# Side-chain replacements in a nanobody against a PTS EIIB domain

The target is a PTS EIIB type-1 domain-containing protein from Streptomyces.

Target sequence: MPALSGEQDPGPASGEPGPDALAILRGVGGRENVTRLTHCFVRLRFRLSDPDATDLDALRAHPLVAFAVWQADELHIAPRRDLFRLFAELREALGAAGTP

Starting nanobody, numbered sequentially like the target: EVQLVESGGGVVQPGGSLRLSCAASGFFNSRPMQYWYRQAAGIERELIASIEEDYKVQAADSVKGRFTISRDNSENTMYLQMNSLRAEDTGLYYCVKDKTYMPVAHAMDEGNHWGQGTLVTVSS

The two are predicted to dock like this:
Amino acid sequence: MPALSGEQDPGPASGEPGPDALAILRGVGGRENVTRLTHCFVRLRFRLSDPDATDLDALRAHPLVAFAVWQADELHIAPRRDLFRLFAELREALGAAGTP
Amino acid sequence: EVQLVESGGGVVQPGGSLRLSCAASGFFNSRPMQYWYRQAAGIERELIASIEEDYKVQAADSVKGRFTISRDNSENTMYLQMNSLRAEDTGLYYCVKDKTYMPVAHAMDEGNHWGQGTLVTVSS
């Protein structure tokens, strides 16, 4: 059966990041602000061109974000869950802009 | 061959305290990359607390100030001290130790050690 009404943008099509990944990307200052993205077991680790372009309050208020902290020269965002999926979606969103 | 065993769960009243332990057996590197997750009924596992390189501990905002993660390297044991427990803290609590600590390592499954979980029930 096809999707029901009210499902106008239920999630990403193949290759598109979902709303949670987009919210994280906006909170870190947009894709042009990201010079490197890595992760550990629990944290997304962002290196940013302009740290002042971040909206840390929005990141910390996001339901999927367990915490967000500066660690040395990186912004670390730990999602409550779905680290691997979020990293993959963010990497896809950054692919054209984030690759040096 | 590396095994993690959680213990210390139980039934407590709201406002009570519990101390969870996560003991490792087998060979284990000494890196401080350890985490607690919890799984409430109907919800996926969620990160509760972490201790990582540089020894900076973090707790999820929902438990900050009430839960404290710590580690005893001489005992190869990690702890989660839980104070001021609330009904919403009920769930299975899992410890995780990162096997590899690689910046691009996949977090979900293949190289990581998970325990079996210890049940915490907060009810009057």
């Amino acid at each position: 059966m096809p999707a029901l009404s009210g499902e106008q943008d239920p999630g990403p099509a193949s290759g598109e990041p979902g709303p949670d990944a987009l919210a994280i990307l906006r909170g870190v200052g947009g894709r042009e602000n990201v010079t490197r993205l890595t992760h550990c077991f629990v944290r997304l680790r962002f290196r940013l061109s302009d740290p002042d372009a971040t909206d840390l309050d929005a990141l910390r208020a996001h339901p999927l974000v367990a915490f967000a902290v500066w660690q040395a020269d990186e912004l670390h965002i730990a999602p409550r869950r779905d680290l691997f999926r979020l990293f993959a979606e963010l990497r896809e969103a950054l692919g054209a802009a984030g690759t040096p | 061959e590396v095994q993690l065993v959680e213990s210390g769960g139980g039934v407590v009243q709201p406002g009570g305290s519990l101390r969870l332990s996560c003991a490792a057996s087998g060979f284990f590197n000494s890196r401080p990359m350890q985490y607690w997750y919890r799984q409430a009924a109907g919800i996926e596992r969620e990160l509760i607390a972490s201790i990582e390189e540089d020894y900076k501990v973090q707790a999820a905002d929902s438990v900050k100030g009430r839960f404290t993660i710590s580690r005893d390297n001489s005992e190869n044991t990690m702890y989660l001290q839980m104070n001021s427990l609330r009904a919403e803290d009920t769930g299975l609590y899992y410890c995780v130790k990162d096997k590899t600590y690689m910046p691009v390592a996949h977090a979900m499954d293949e190289g990581n050690h998970w325990g079996q979980g210890t049940l915490v029930t907060v009810s009057s």

Every structure and binding outcome here comes from computation rather than experiment.

## Candidate 1: Y35D/K56Q/M102L

Carrying Y35D/K56Q/M102L, the binder is predicted to bind less well than the starting design, which remains the incumbent. No reliable pose emerges. Binder Y35 packs on target F41 and V42 in the incumbent, while K56 and M102 only graze the target, so putting a charge beside that hydrophobic pair is the likeliest cause.

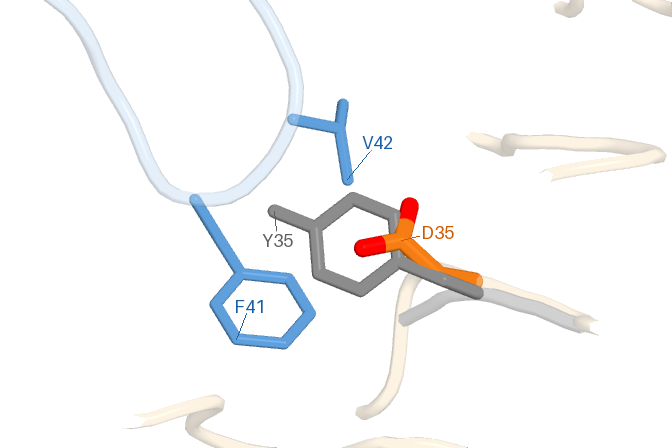
Y35D beside target F41 and V42, with the old side chain gray, the new one orange and target residues blue. Throughout, dashed lines are the polar contacts of just the one model drawn; the discussion ignores those that don't recur across predictions.

## Candidate 2: Y55G/D98V/V104Y

Under Y55G/D98V/V104Y, predicted affinity moves upward, and this candidate becomes the incumbent. In the binder's CDR3 loop, V98 packs against target F41, which aspartate hardly reaches. Y104 trades a backbone hydrogen bond to target H39 for packing with H39, F84 and F87. Position 55 makes no steady contact either way, so added nonpolar contact plausibly explains the gain.

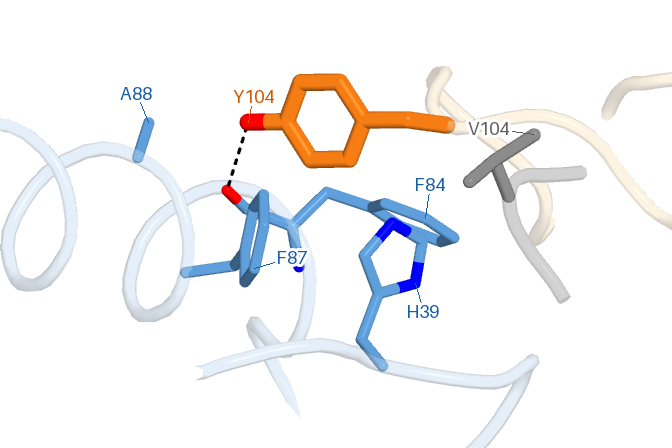
V104Y with target H39, F84, F87 and A88.

## Candidate 3: K56S/Q58S/H106I

The model reports impaired binding for K56S/Q58S/H106I. Binder S58 keeps glutamine's contact with target F67 and adds a hydrogen bond to R43, while positions 56 and 106 remain marginal. Elsewhere, binder Y104 loses target H39 and binder N112 loses target F41, which may outweigh the new bond.

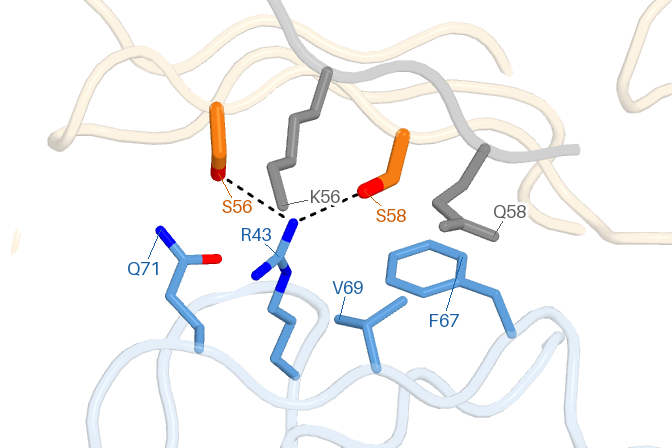
Q58S and K56S with target R43, F67, V69 and Q71.

## Candidate 4: S50I

The S50I variant's affinity is estimated to be lower than the incumbent's. Serine, in CDR2, brushes target R43 and F67, whereas isoleucine packs against V42 and F67. The added contact does not explain the decline, though space here may be tight.

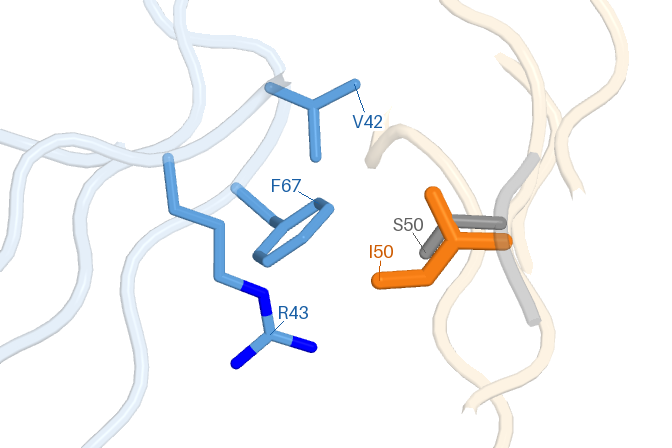
S50I with target V42, R43 and F67.

## Candidate 5: A59Y/A105E/A107R

Following A59Y/A105E/A107R, predicted binding is sharply reduced, with no dependable pose. Binder A59 lightly touches target A66 and F67, and the other two alanines graze target F84. Bulk or charge may fit poorly there, but the effects cannot be separated.

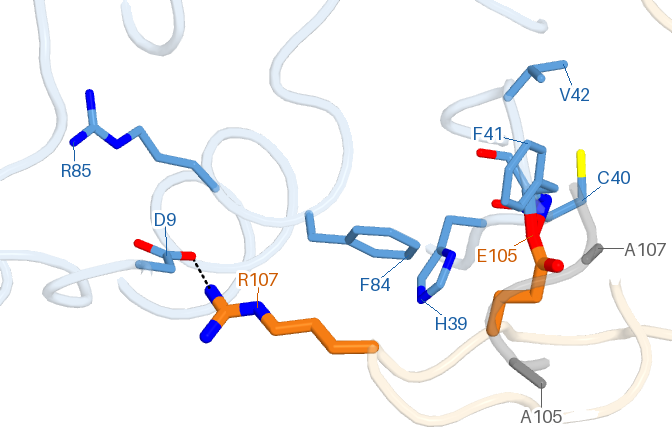
A105E and A107R with target residues including H39, F41 and F84.

## Candidate 6: Q58L/H106Q/M108W

Q58L/H106Q/M108W leaves the modelled hold on the target far looser and the pose uncertain. In the incumbent, Q58 rests on target F67 and M108 on target F41, while H106 has no steady partner. Disturbing either packing site could be responsible.

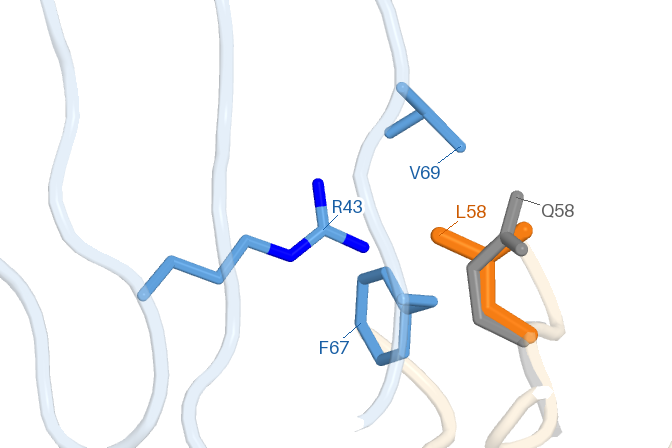
Q58L with target R43, F67 and V69.

## Candidate 7: V98D

Carrying V98D, the binder is greatly impaired in predicted binding and cannot be placed reliably. Valine covers target F41, and a carboxylate is probably costly to bury against that ring. This isolates valine's value in the incumbent, although the starting design does adopt a pose with aspartate.

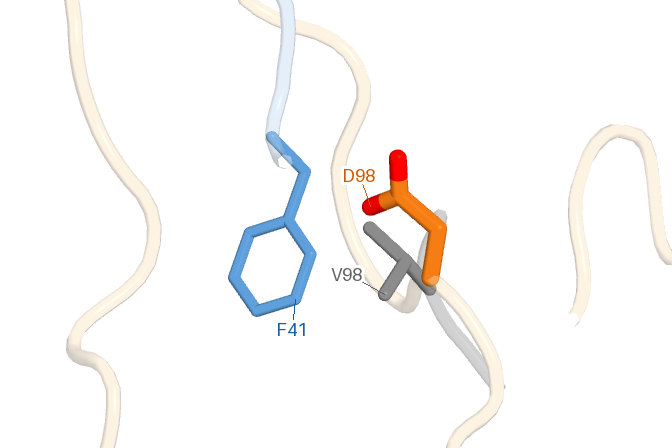
V98D beside target F41.

## Candidate 8: N112L

Under N112L, computed affinity rises, making this the incumbent. Both side chains pack on target F41, and leucine's nonpolar surface may suit the ring better. The gain comes despite binder Y37 losing its own contact with that ring.

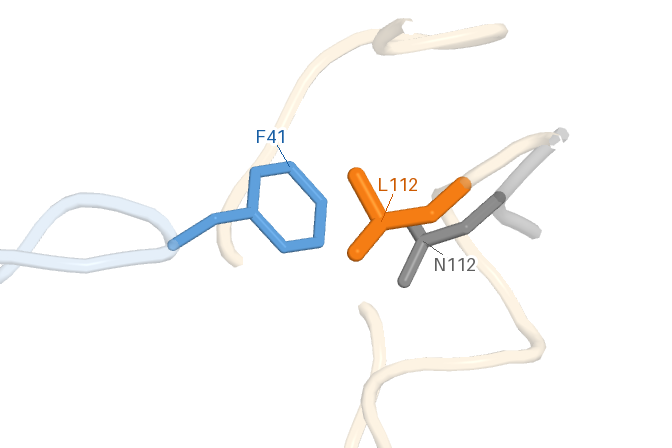
N112L beside target F41.

## Candidate 9: Q58L

For Q58L alone, the model gives severely impaired binding and no trustworthy pose. Glutamine lies against target F67, yet a more hydrophobic residue is no substitute. Its polar tip or its slimmer shape may matter, and this replacement could suffice to explain candidate 6.

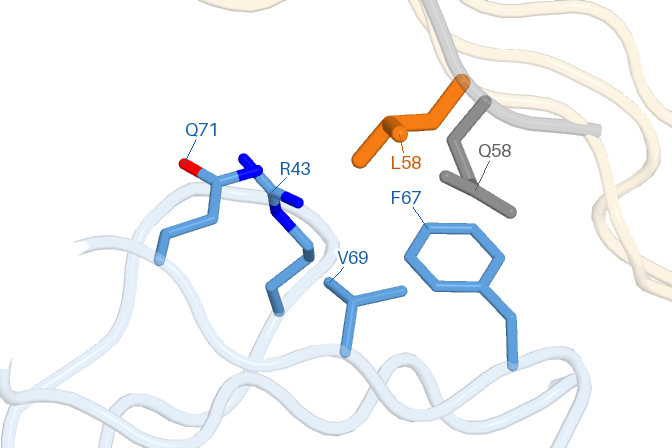
Q58L with target R43, F67, V69 and Q71.

## Candidate 10: G55Y

The G55Y variant's affinity is estimated to be higher than the incumbent's, so the starting tyrosine is restored and carried forward. Neither residue contacts the target steadily, and binder E46 loses its salt bridge to target R81, so contacts do not explain the gain. Replacing glycine may steady CDR2.

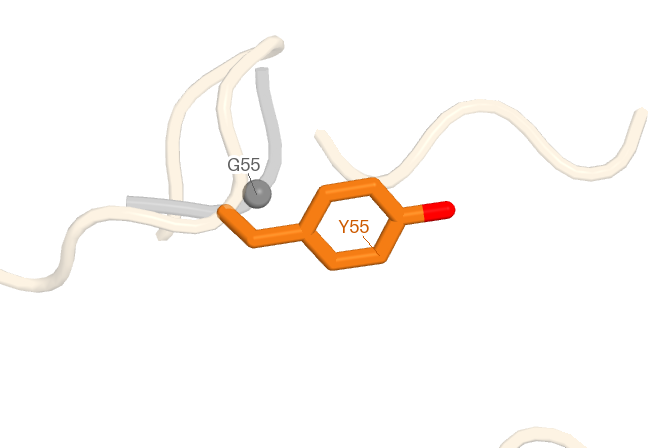
G55Y, with no target residue near enough to draw.

## Candidate 11: S50R/E52R/M102D

Following S50R/E52R/M102D, modelled binding is much reduced, and the pose is unresolved. The incumbent's E52 forms a salt bridge with target R43, while its S50 and M102 make only glancing contact. Removing that acid and adding two arginines nearby probably turns attraction into repulsion.

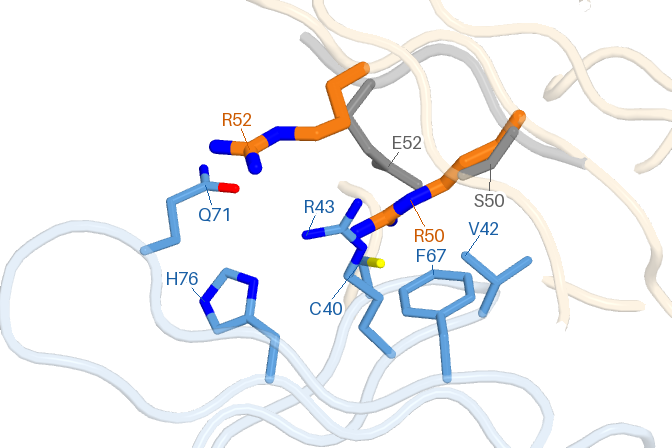
S50R and E52R with target residues including V42, R43 and F67.

## Candidate 12: D54F/D109Y/L112N

D54F/D109Y/L112N leaves the predicted hold tighter, and all three replacements enter the incumbent. Binder Y109 gains packing on target F41 as position 112 gives it up, and F54 only grazes target Q71, aspartate's hydrogen-bond partner. The pose shifts: binder Y55 now lies against target R43 and Q71, and binder E46 regains its bridge to target R81. Aromatic packing may help, but no replacement can be credited alone.

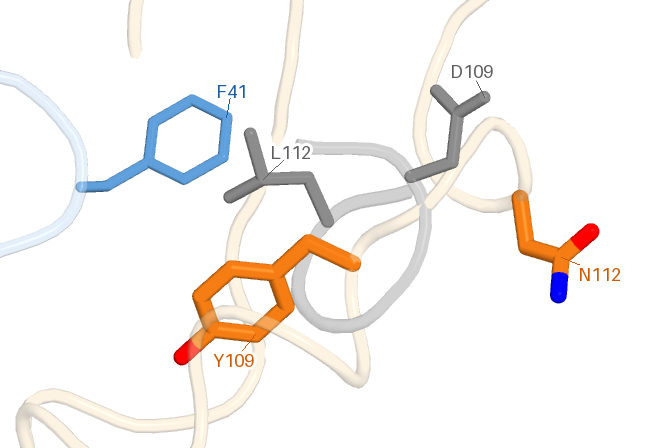
D109Y and L112N beside target F41.

## Candidate 13: P103G

Carrying P103G, the binder is essentially unchanged in predicted binding, and the incumbent stays. Neither residue at this CDR3 position has a steady target contact, which fits the indifference.

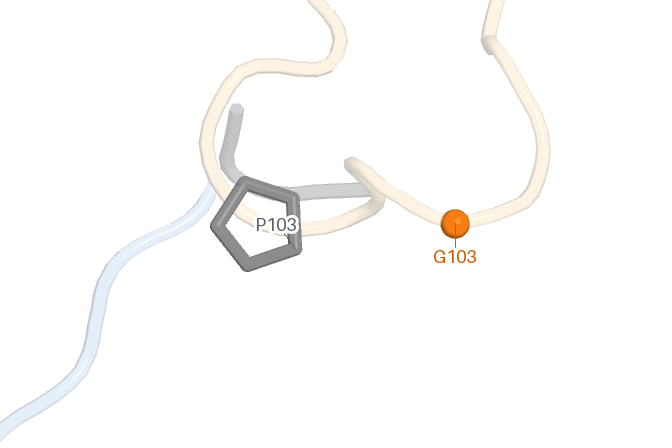
P103G, with no target residue close enough to show.

## Candidate 14: S50Y/K56Y/H106F

Under S50Y/K56Y/H106F, expected affinity falls steeply, with no credible pose. The original residues only skim target R43, F67, Q71 and H39. The larger rings may crowd the interface, consistent with candidate 4 at position 50.

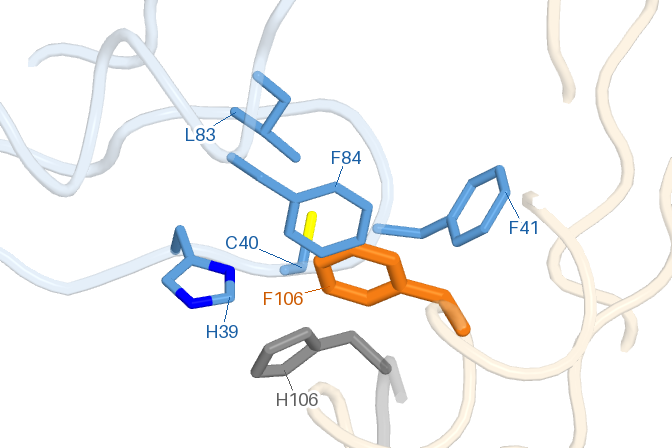
H106F with target residues including H39, F41 and F84.

## Candidate 15: E52T

The model reports strongly impaired binding for E52T and cannot settle on a pose. Threonine is shorter than glutamate and neutral, so losing the salt bridge to target R43 is the probable cause.

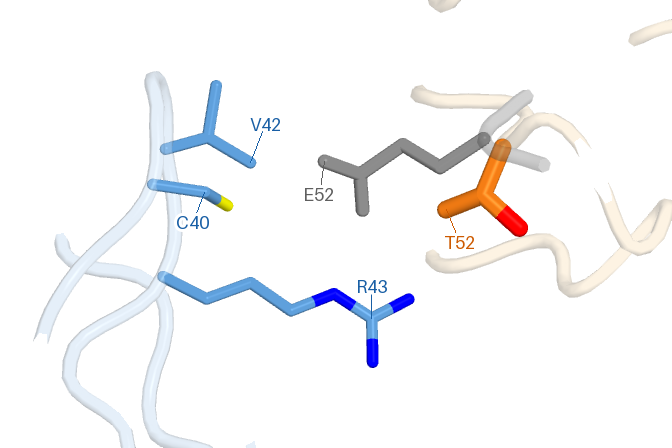
E52T with target C40, V42 and R43.

## Candidate 16: E52Q

The E52Q variant's affinity is estimated to be far below the incumbent's, again without a reliable pose. Glutamine nearly preserves glutamate's shape, which points to negative charge as what target R43 needs.

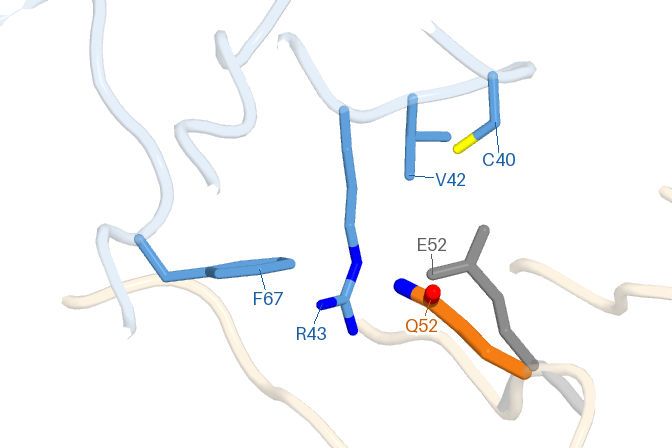
E52Q with target C40, V42, R43 and F67.

## Candidate 17: Q58F/A59Y/H106V

Following Q58F/A59Y/H106V, computed binding is greatly reduced and placement is uncertain. Binder Q58 packs on target F67 and V69 in the incumbent, whereas A59 and H106 touch only lightly. Losing glutamine is a plausible cause given candidate 9, though A59Y also appears in candidate 5.

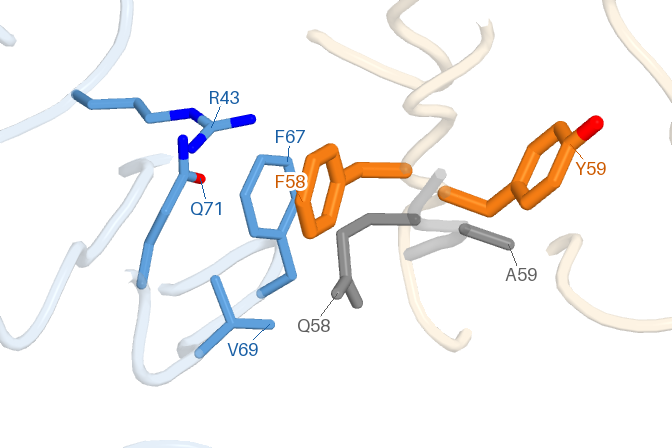
Q58F and A59Y with target R43, F67, V69 and Q71.

## Candidate 18: Y35M

Y35M leaves the modelled hold much looser. At this CDR1 position, methionine keeps contact with target V42 but loses F41, and the pose shifts. Binder M33 and S50 pick up packing on that pair, but L47 loses target V42, Y55 loses target R43 and Q71, and K56 approaches the like-charged target R43. The tyrosine ring appears to help seat the whole binder.

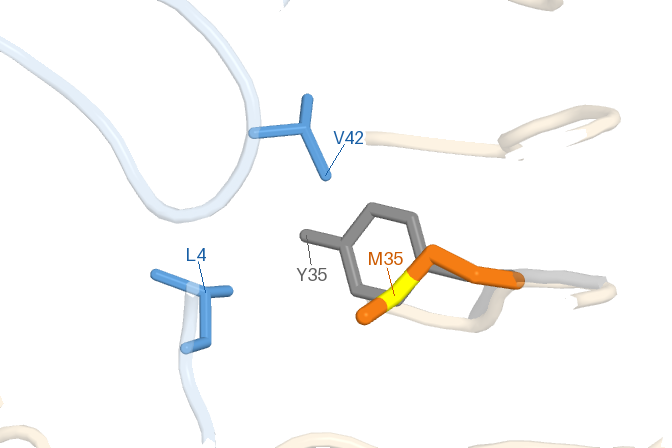
Y35M with target L4 and V42.

## Candidate 19: E52I/Y55L/V96Y

Carrying E52I/Y55L/V96Y, the binder is predicted to bind far more weakly, with no convincing pose. Removing the bridge from E52 to target R43 could be enough. The candidate also replaces Y55, which packs on target R43, Q71 and H76 and hydrogen-bonds to R45, and enlarges V96 beside target F41.

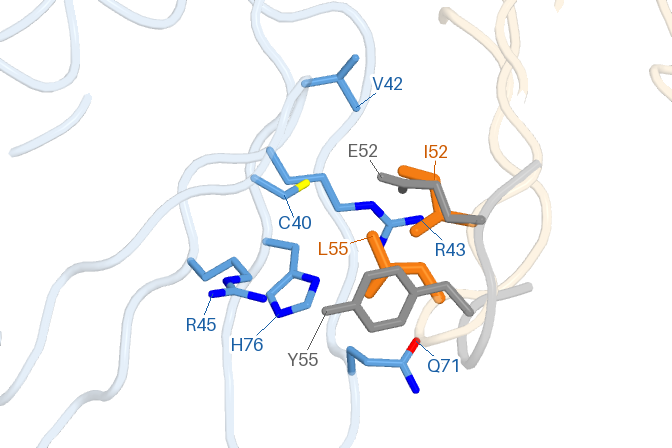
Y55L and E52I with target residues including R43, R45, Q71 and H76.

## What the target wants from a binder

Candidate 12 is the best overall. It differs from the start by D54F/D98V/V104Y/D109Y and has far better predicted binding, with a confidently modelled interface.

Final sequence: EVQLVESGGGVVQPGGSLRLSCAASGFFNSRPMQYWYRQAAGIERELIASIEEFYKVQAADSVKGRFTISRDNSENTMYLQMNSLRAEDTGLYYCVKVKTYMPYAHAMYEGNHWGQGTLVTVSS

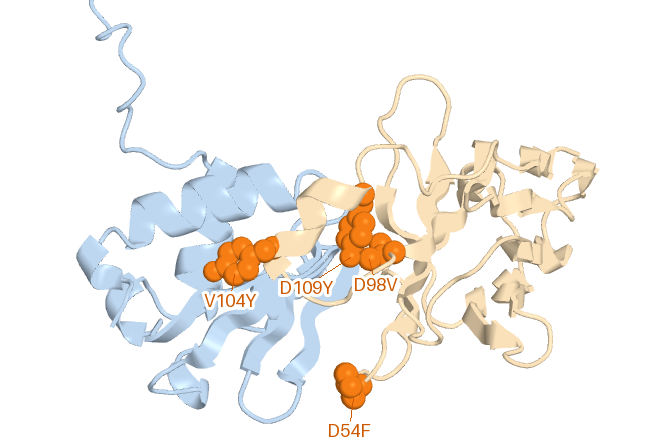
The final complex, with the target pale blue, the binder pale orange and side chains that differ from the start as orange spheres.

The predictions favor aromatic and nonpolar side chains around target F41 and V42, supplied by binder Y35, Y37, L47, V96, V98 and Y109. Single replacements support a ring at binder position 35, valine at 98, a negative charge at 52 facing target R43, tyrosine over glycine at 55, and glutamine at 58 against target F67 and V69.

The framework adds contacts that no replacement tests. Binder E44 and E46 form salt bridges with the target's R80/R81 pair, and the backbones of binder L47 and D61 hydrogen-bond to target R80 and A66, respectively.

The predictions disfavor acids at binder positions 35 and 98 beside target F41, although only the latter is tested alone. They also disfavor neutralizing E52, making Q58 hydrophobic and enlarging S50, even when the larger residue adds contact.